The target, a Cro/CI family transcriptional regulator from Moritella: MSATEVKKTNSAGRNAIVSKRINLSRAEREALVIEVTVNMLKGTMTKGEALKYLRLNLFSVNQADYAKMVGISRKVLSEIENGKGNYTEAILQKAFRPLGMVVTVMPRDLAILDKARANS

The starting design, an 81-residue minibinder: DPEDYTILAVEAVPLGTMTAIFAIWEKDGEIHYGSLMIPSGGPDETLEWIKAFLPAFQELTEEEFREELEEARREHERLLQ

Here is the predicted structure of the unmutated complex.
Amino acid sequence: MSATEVKKTNSAGRNAIVSKRINLSRAEREALVIEVTVNMLKGTMTKGEALKYLRLNLFSVNQADYAKMVGISRKVLSEIENGKGNYTEAILQKAFRPLGMVVTVMPRDLAILDKARANS
Amino acid sequence: DPEDYTILAVEAVPLGTMTAIFAIWEKDGEIHYGSLMIPSGGPDETLEWIKAFLPAFQELTEEEFREELEEARREHERLLQ
């Protein structure tokens, strides 16, 4: 999928924001989650950017609807996505839970992570 | 608003790293059918969760719903073997 776009008309136009990019296959959806995970592990994508990317490409919902879905305010969601402010771990876990993700502590050295995974 | 919906049926079909959620609900006296594909390990398919996520469901015709649910069930069985 080369172009993922959720573009709304101006405030005077209609807002057709539901269902825009949800025709992805199961394999394509899995690939999005893998891509985001790889980019976070490489340090080329922040968790906020990952949240925004998956909110738009897996669910195709705006911030207001997603915030309601996970039980946080839209302002808090916007701050998380943009890398602003401070939030409790509980709030971050709520925001990432529909994406099948957990917020946790990981080794900075990926070789240690690789060795840990090999022993599991 | 979530109280405007009445959930009539829900089935979660695990498909490996993804799970397909199928739901039937009523709004304004009309029956709706839909599905949502999420990463496995996300929220459970409780009624509260399903109601909150209905805006993200892809609405389907009844025929599409039956076909997609049957296909998902068959794929699930294949993954168990």
């Amino acid at each position: 999928m080369s172009a993922t776009e959720v573009k709304k008309t101006n405030s005077a136009g209609r807002n057709a924001i539901v269902s825009k990019r949800i025709n992805l296959s199961r394999a394509e959806r899995e690939a999005l989650v893998i891509e985001v995970t790889v980019n976070m592990l490489k340090g080329t994508m922040t968790k906020g950017e990952a949240l925004k990317y998956l909110r738009l490409n897996l669910f195709s919902v705006n911030q207001a609807d997603y915030a309601k879905m996970v039980g946080i305010s839209r302002k808090v969601l916007s701050e998380i996505e943009n890398g602003k402010g401070n939030y409790t771990e509980a709030i971050l876990q709520k925001a990432f839970r529909p994406l099948g993700m957990v917020v946790t502590v990981m080794p900075r050295d990926l070789a240690i992570l690789d060795k840990a995974r090999a022993n599991s | 608003d979530p109280e405007d919906y009445t959930i009539l049926a829900v089935e979660a079909v695990p498909l490996g790293t993804m799970t397909a959620i199928f739901a039937i609900w009523e709004k304004d006296g009309e029956i709706h059918y839909g599905s949502l594909m999420i990463p496995s390990g996300g929220p459970d398919e409780t009624l509260e969760w399903i109601k909150a996520f209905l805006p993200a469901f892809q609405e389907l015709t009844e025929e599409e719903f039956r076909e997609e649910l049957e296909e998902a069930r068959r794929e699930h069985e294949r993954l168990l073997q």

The site is largely helical. The target's Arg26, Arg29 and Glu30 form a charged patch, while its Leu58, Phe59, Met69, Pro98 and Leu99 offer a nonpolar surface to the binder's third strand and first helix. All structures and binding effects here come from computation, not experiment.

## Step 1: V13I+E45Y

Neither the binder's Val13, in the first strand, nor its loop residue Glu45 steadily touches the target. What's the verdict on V13I+E45Y?

Favourable: predicted binding improves, and both swaps carry forward. The new residues also lack steady contacts, but the binder shifts, so that its Ile38 meets target Pro98 in place of its Pro43. The benefit may be indirect, and neither swap can be credited alone.

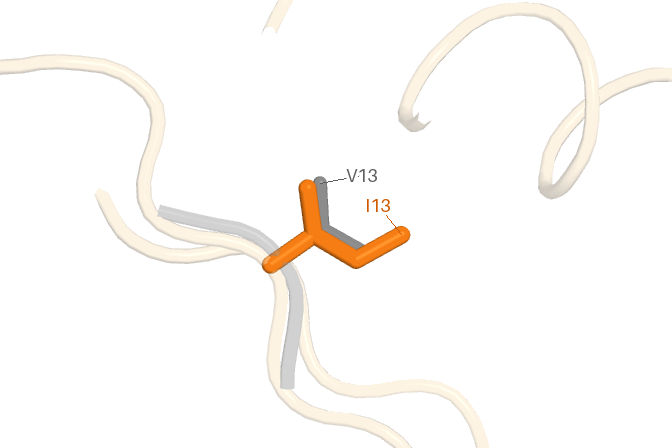
V13I, with the old binder overlaid on the new pose: old side chain gray, new orange, and no target residue (otherwise blue) near enough to draw. Only one of the repeated predictions is pictured each time, with dashes for its possible hydrogen bonds; the text follows the consensus of the predictions, so the two can differ.

## Step 2: H32I

Binder His32, in the third strand, grazes target Thr9. Relative to the best design so far, is the H32I variant a tighter or a looser binder?

Neither; predicted affinity is about the same, and His32 stays. The pose moves and Ile32 finds no lasting contact, suggesting that this position contributes little.

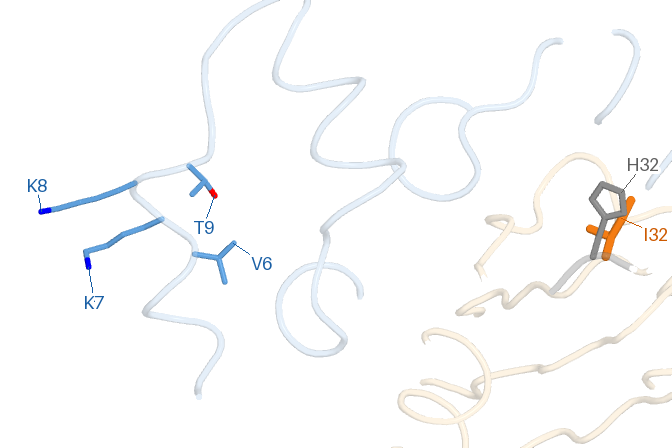
H32I beside target Val6, Lys7, Lys8 and Thr9.

## Step 3: E30T

The binder's own Glu30, on the same strand, rests against target Lys7. Is E30T deleterious to binding?

No, it is predicted to be neutral, and it is not kept. Thr30 has no steady partner in the shifted pose, so the Lys7 contact seems dispensable.

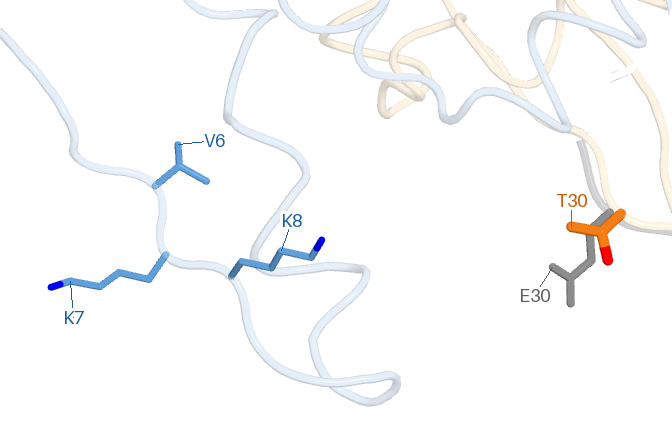
E30T near target Val6, Lys7 and Lys8.

## Step 4: P55V

Binder Pro55, in the first helix, lies against target Asp65. Does P55V weaken binding?

No, it strengthens predicted binding and carries forward. Val55 touches both Asp65 and target Met69. As the binder resettles, its Ala52 also reaches Met69, while its Met37 leaves target Arg26 and its Ile38 leaves target Pro98. Added nonpolar packing probably helps, and removing proline may also suit the helix.

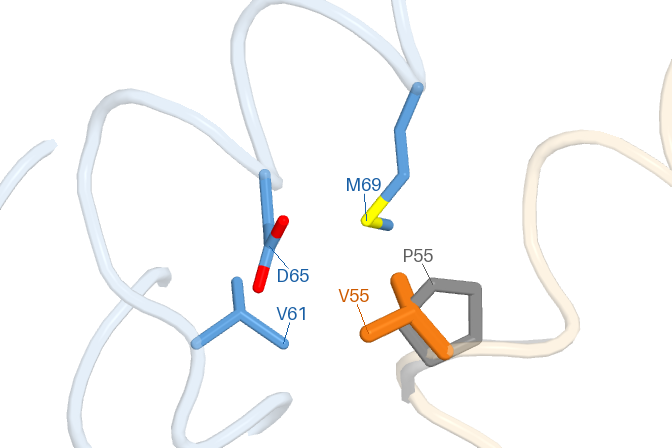
P55V with target Val61, Asp65 and Met69.

## Step 5: M37E+V55P

Binder Met37, in the third strand, touches target Arg29, and binder Val55 meets target Asp65 and Met69. What's the verdict on M37E+V55P?

Unfavourable, with weaker predicted binding, so the pair is dropped. Glu37 forms salt bridges with target Arg26 and Arg29, but the pose shifts. Pro55 only brushes target Val61 and Asp65, and binder Ala56 loses Met69. Undoing the previous gain is the likely cost.

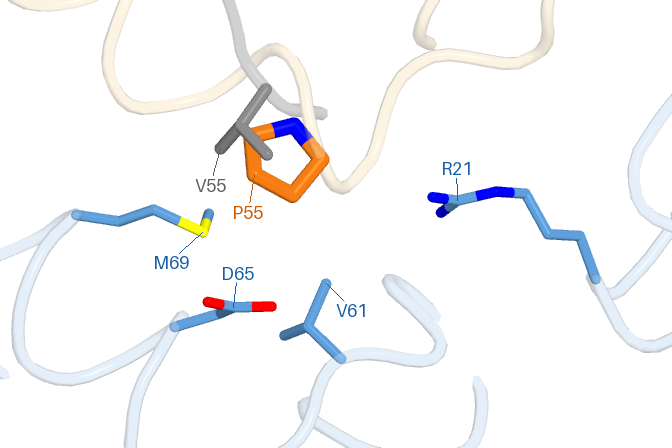
V55P with target Arg21, Val61, Asp65 and Met69.

## Step 6: M37E

Now binder Met37, against target Arg29, changes alone. Is the M37E variant tighter or looser than the best design so far?

Neither; modelled affinity roughly matches, and Met37 stays. Glu37 again pairs with target Arg26 and Arg29, but the cost of stripping water from these charges may cancel their attraction. This points to V55P as the liability in step 5.

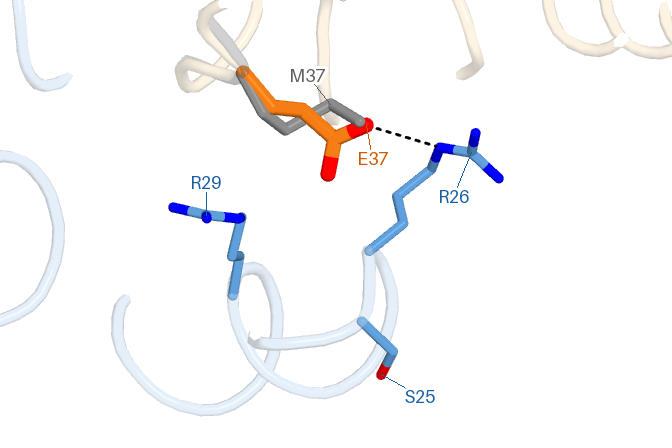
M37E beside target Ser25, Arg26 and Arg29.

## Step 7: P39E

Binder Pro39, in the third strand, nestles against target Leu58 and Leu99. Is P39E deleterious?

Yes, severely so in the prediction, and it is discarded. No reliable bound arrangement emerges, so there are no new contacts to read. A carboxylate is probably a poor substitute for a compact, nonpolar ring beside two leucines.

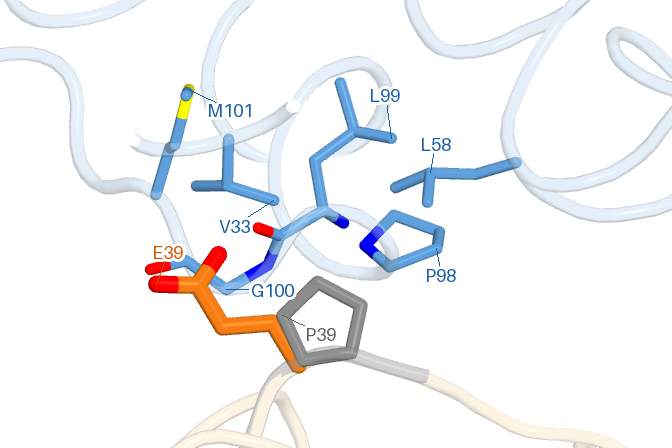
P39E overlaid on the earlier pose, among target Val33, Leu58, Pro98 and Leu99.

## Step 8: P39F

This swap puts an aromatic ring where binder Pro39 meets target Leu58 and Leu99. Does P39F weaken binding?

Yes, predicted binding falls sharply, and Pro39 stays. Phe39 touches target Glu30, Val33, Leu99 and Gly100 but not Leu58. The binder moves, and its Ala52 loses target Met69. With both a charged and a bulky nonpolar replacement faring badly, proline's size or backbone shape seems to matter.

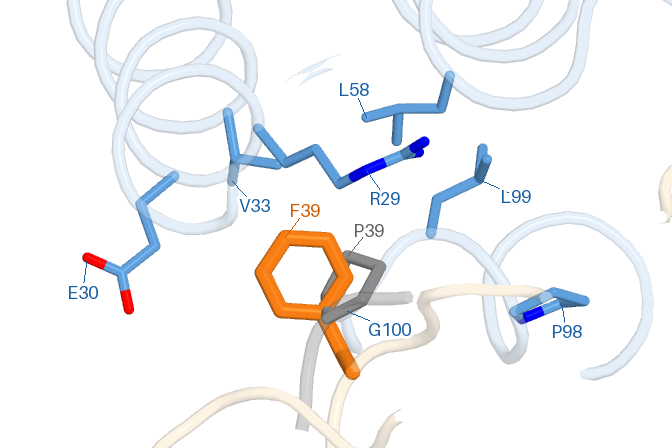
P39F among target Glu30, Val33, Leu58, Leu99 and Gly100.

## Step 9: A52N

Binder Ala52, in the first helix, contacts target Met69. What's the verdict on A52N?

Neutral. Predicted binding is essentially unchanged, so Ala52 remains. Asn52 keeps the Met69 contact, suggesting room for a somewhat larger, polar side chain but no reward for it.

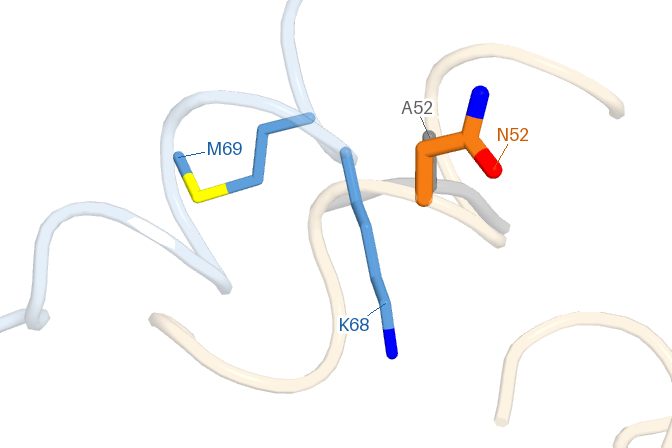
A52N beside target Lys68 and Met69.

## Step 10: T17K

The binder's loop residue Thr17 sits against target Glu30 and hydrogen-bonds to it. Does T17K make a tighter or a looser binder than the best design so far?

Far looser, by prediction, and the swap is dropped. Lysine might seem a natural partner for glutamate, yet the variant cannot be placed on the target with confidence. No contacts explain the loss, though repulsion from target Arg26 and Arg29 is one possibility.

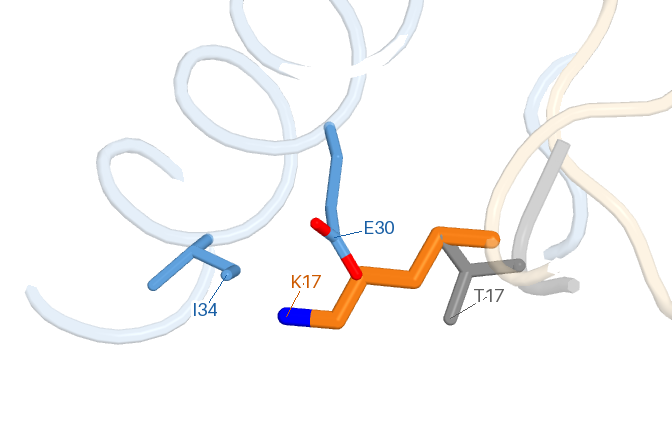
T17K overlaid on the earlier pose, near target Glu30 and Ile34.

## Step 11: T17S+V55P

Binder Thr17 hydrogen-bonds to target Glu30, while binder Val55 lies against target Asp65 and Met69. Is T17S+V55P deleterious?

Yes, computed binding is weaker, and neither swap is kept. Ser17 preserves the hydrogen bond, but binder Pro55 and Ala52 are both off Met69. A salt bridge from binder Asp44 to target Arg97 also goes. Proline's return could account for the decline, though serine's own effect is not isolated.

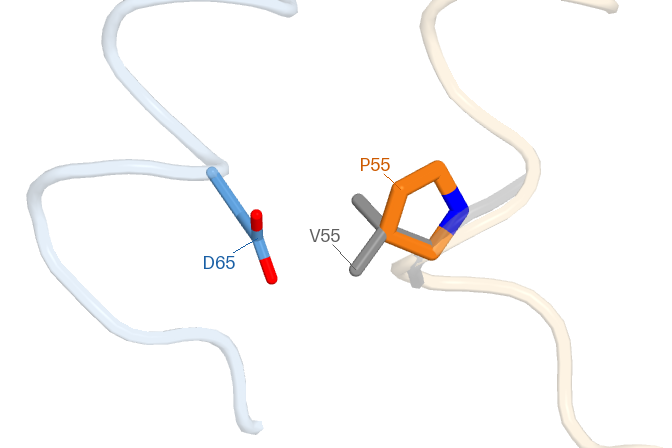
V55P near target Asp65, with the old binder overlaid on the new pose.

## Step 12: T17M

Methionine removes the hydroxyl that binder Thr17 offers to target Glu30. Does T17M weaken binding?

No, predicted binding looks unaffected, and Thr17 stays. Met17 lies along target Glu30 and Ile34 without the hydrogen bond, while binder Ala52 loses target Met69. New packing may make up for the missing bond. Since a long side chain fits, lysine's trouble more plausibly lies in its charge.

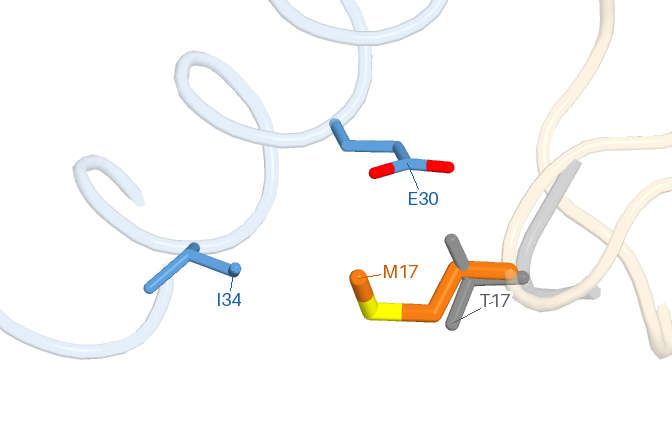
T17M with target Glu30 and Ile34.

## Step 13: L15E

Binder Leu15, in the first strand, leans on target Arg26. What's the verdict on L15E?

Unfavourable: modelled binding weakens, so Leu15 remains. Glu15 touches Arg26 but forms no salt bridge. Binder Met37 gains contact with Arg26, while binder Asp44 and Ala52 lose target Arg97 and Met69, respectively. Leucine may be better suited to the hydrocarbon part of the arginine.

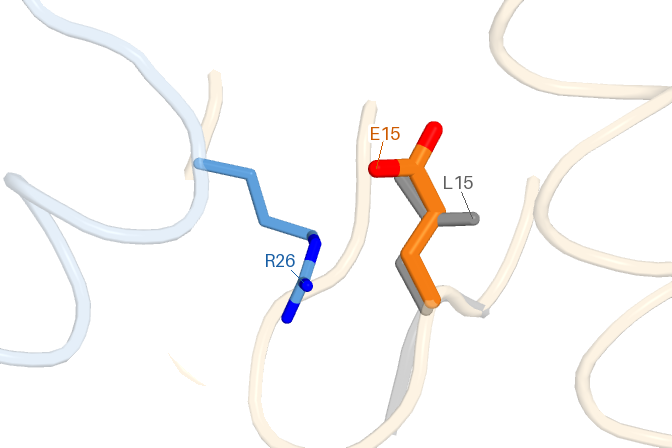
L15E beside target Arg26, with the old binder overlaid on the new pose.

## Step 14: P43D

The binder's loop residue Pro43 only skims target Arg97 and Pro98. Relative to the best design so far, is the P43D variant tighter or looser?

Tighter, as modelled, and the swap carries forward. Asp43 settles against Arg97 and takes over the salt bridge from binder Asp44, while binder Ala52 loses target Met69. Because one bridge replaces another, the gain could reflect either better placement of the charge or a loop freed from proline.

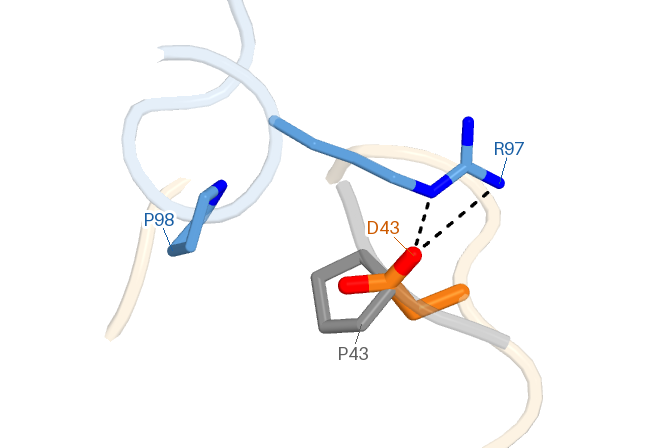
P43D with target Arg97 and Pro98.

## Step 15: M37E

With Asp43 in the binder, its Met37 touches both target Arg26 and Arg29. Is M37E deleterious here?

No, it is again neutral in the prediction and is not kept. Glu37 makes salt bridges to both arginines, but binder Leu15 loses its backbone hydrogen bond to Arg26. The gains and costs seem to balance.

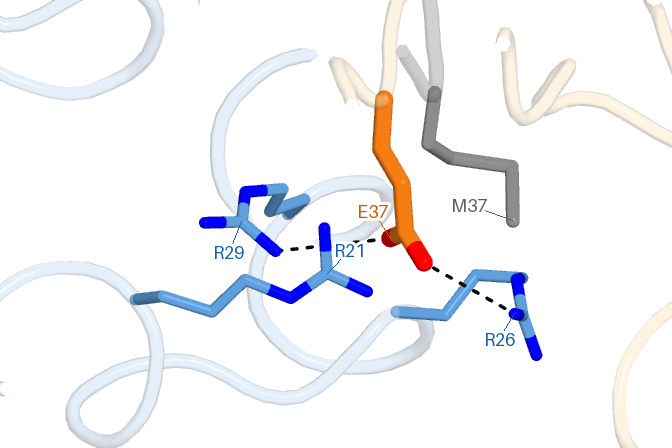
M37E near target Arg21, Arg26 and Arg29.

## Step 16: M37E+V55P

Binder Met37 rests on target Arg26 and Arg29, and binder Val55 on target Asp65 and Met69. Does M37E+V55P weaken binding in this background?

Yes, it is predicted to, and the pair is dropped. In a shifted pose, Glu37 touches Arg26 but bridges only to Arg29, and Pro55 keeps only Asp65. Binder Leu15 loses its backbone bond to Arg26, and binder Phe53 leaves target Phe59. As M37E alone is neutral, proline is again the likelier cause.

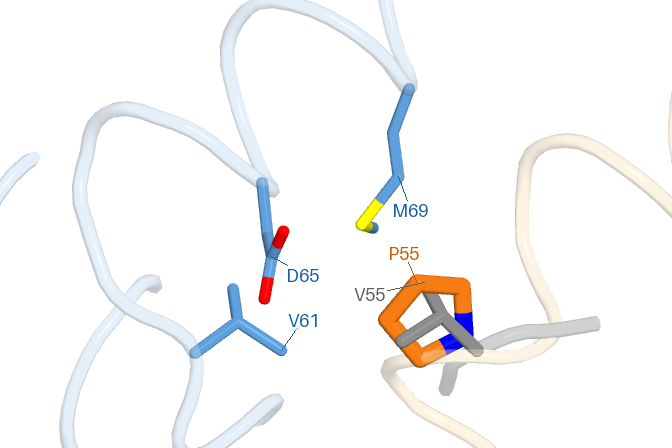
V55P beside target Val61, Asp65 and Met69.

## Step 17: M18F

Binder Met18, in the second strand, spans target Arg26, Arg29 and Glu30. What's the verdict on M18F?

Neutral. Computed binding holds level, and Met18 stays. Phe18 keeps those partners and adds target Val33 and Leu58. The binder shifts, however: its Ile38 gains target Pro98, but its Leu15 loses the backbone bond to Arg26 and its Phe53 loses target Phe59. These losses may offset the extra packing.

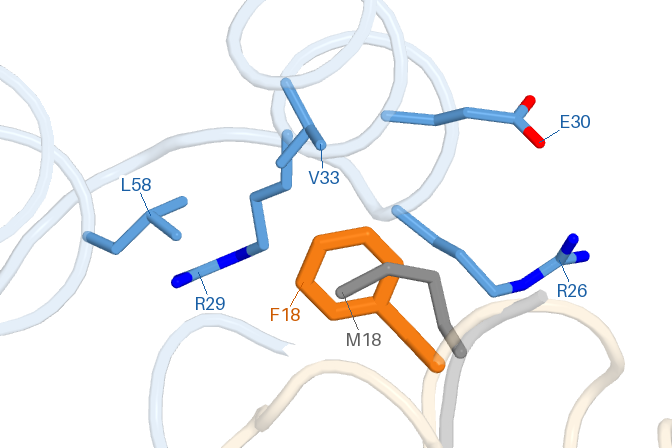
M18F among target Arg26, Arg29, Glu30, Val33 and Leu58.

## Step 18: D43A

Binder Asp43 lies against target Arg97 in a salt bridge. Is the D43A variant tighter or looser than the best design so far?

Tighter, by prediction, and the swap is kept. Binder Ala43 and Gly41 both make backbone hydrogen bonds to Arg97. Binder Ile38 gains target Pro98 and binder Pro39 gains target Gly100, although binder Phe53 leaves target Phe59. Aspartate improves on proline and alanine improves on aspartate, so the fit of the loop's backbone probably matters more than charge.

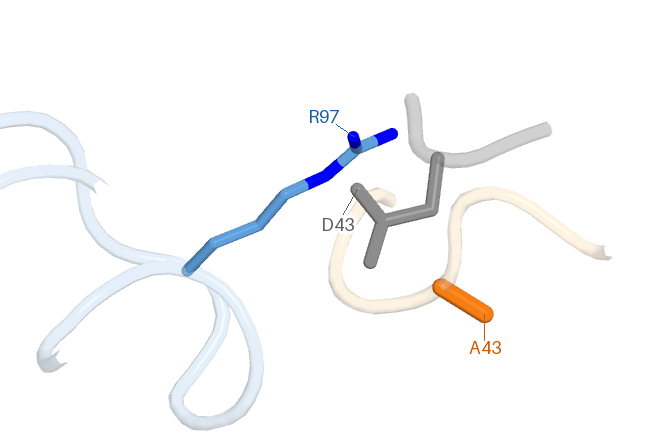
D43A beside target Arg97.

## What this target wants

The best design overall carries V13I+P43A+E45Y+P55V and is predicted to bind far better than the start, with a confidently modelled interface.

Its sequence: DPEDYTILAVEAIPLGTMTAIFAIWEKDGEIHYGSLMIPSGGADYTLEWIKAFLVAFQELTEEEFREELEEARREHERLLQ

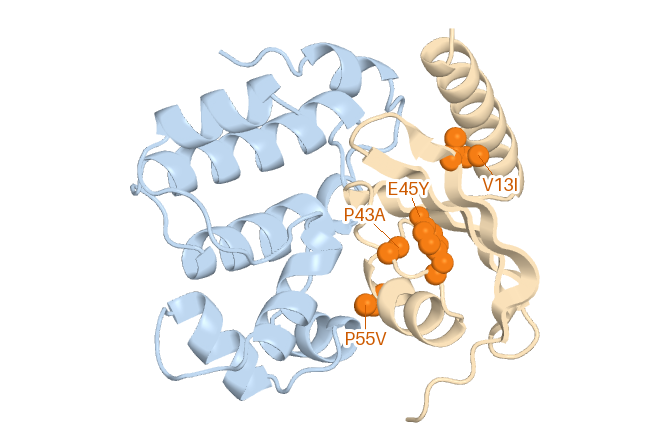
The final complex, with the target pale blue, the binder pale orange and side chains that differ from the start as orange spheres.

At the target's charged patch, the predictions favour mostly uncharged binder residues. Leu15 packs against target Arg26 and bonds to it through the backbone, binder Met18 and Met37 cover target Arg29, and binder Glu75 supplies a salt bridge to Arg26. Facing target Glu30, binder position 17 accepts threonine or methionine.

On the nonpolar surface, they favour compact proline at binder position 39, against target Leu58 and Leu99, with binder Leu36 and Ile38 on target Phe59. Valine is preferred at binder position 55, joining its helix neighbours Ala52, Phe53 and Ala56 around target Met69. At binder position 43, alanine does best of the residues tried, with the loop hydrogen-bonding to target Arg97 through backbone contacts. Binder Ile13 and Tyr45 are favoured as a pair despite having no steady contact.

The predictions argue against glutamate at binder position 15, lysine at 17, glutamate or phenylalanine at 39, and proline at 43 or 55. Extra salt bridges at 37 and extra bulk at 18 bring no predicted gain, so judge each new contact together with what the rest of the interface gives up.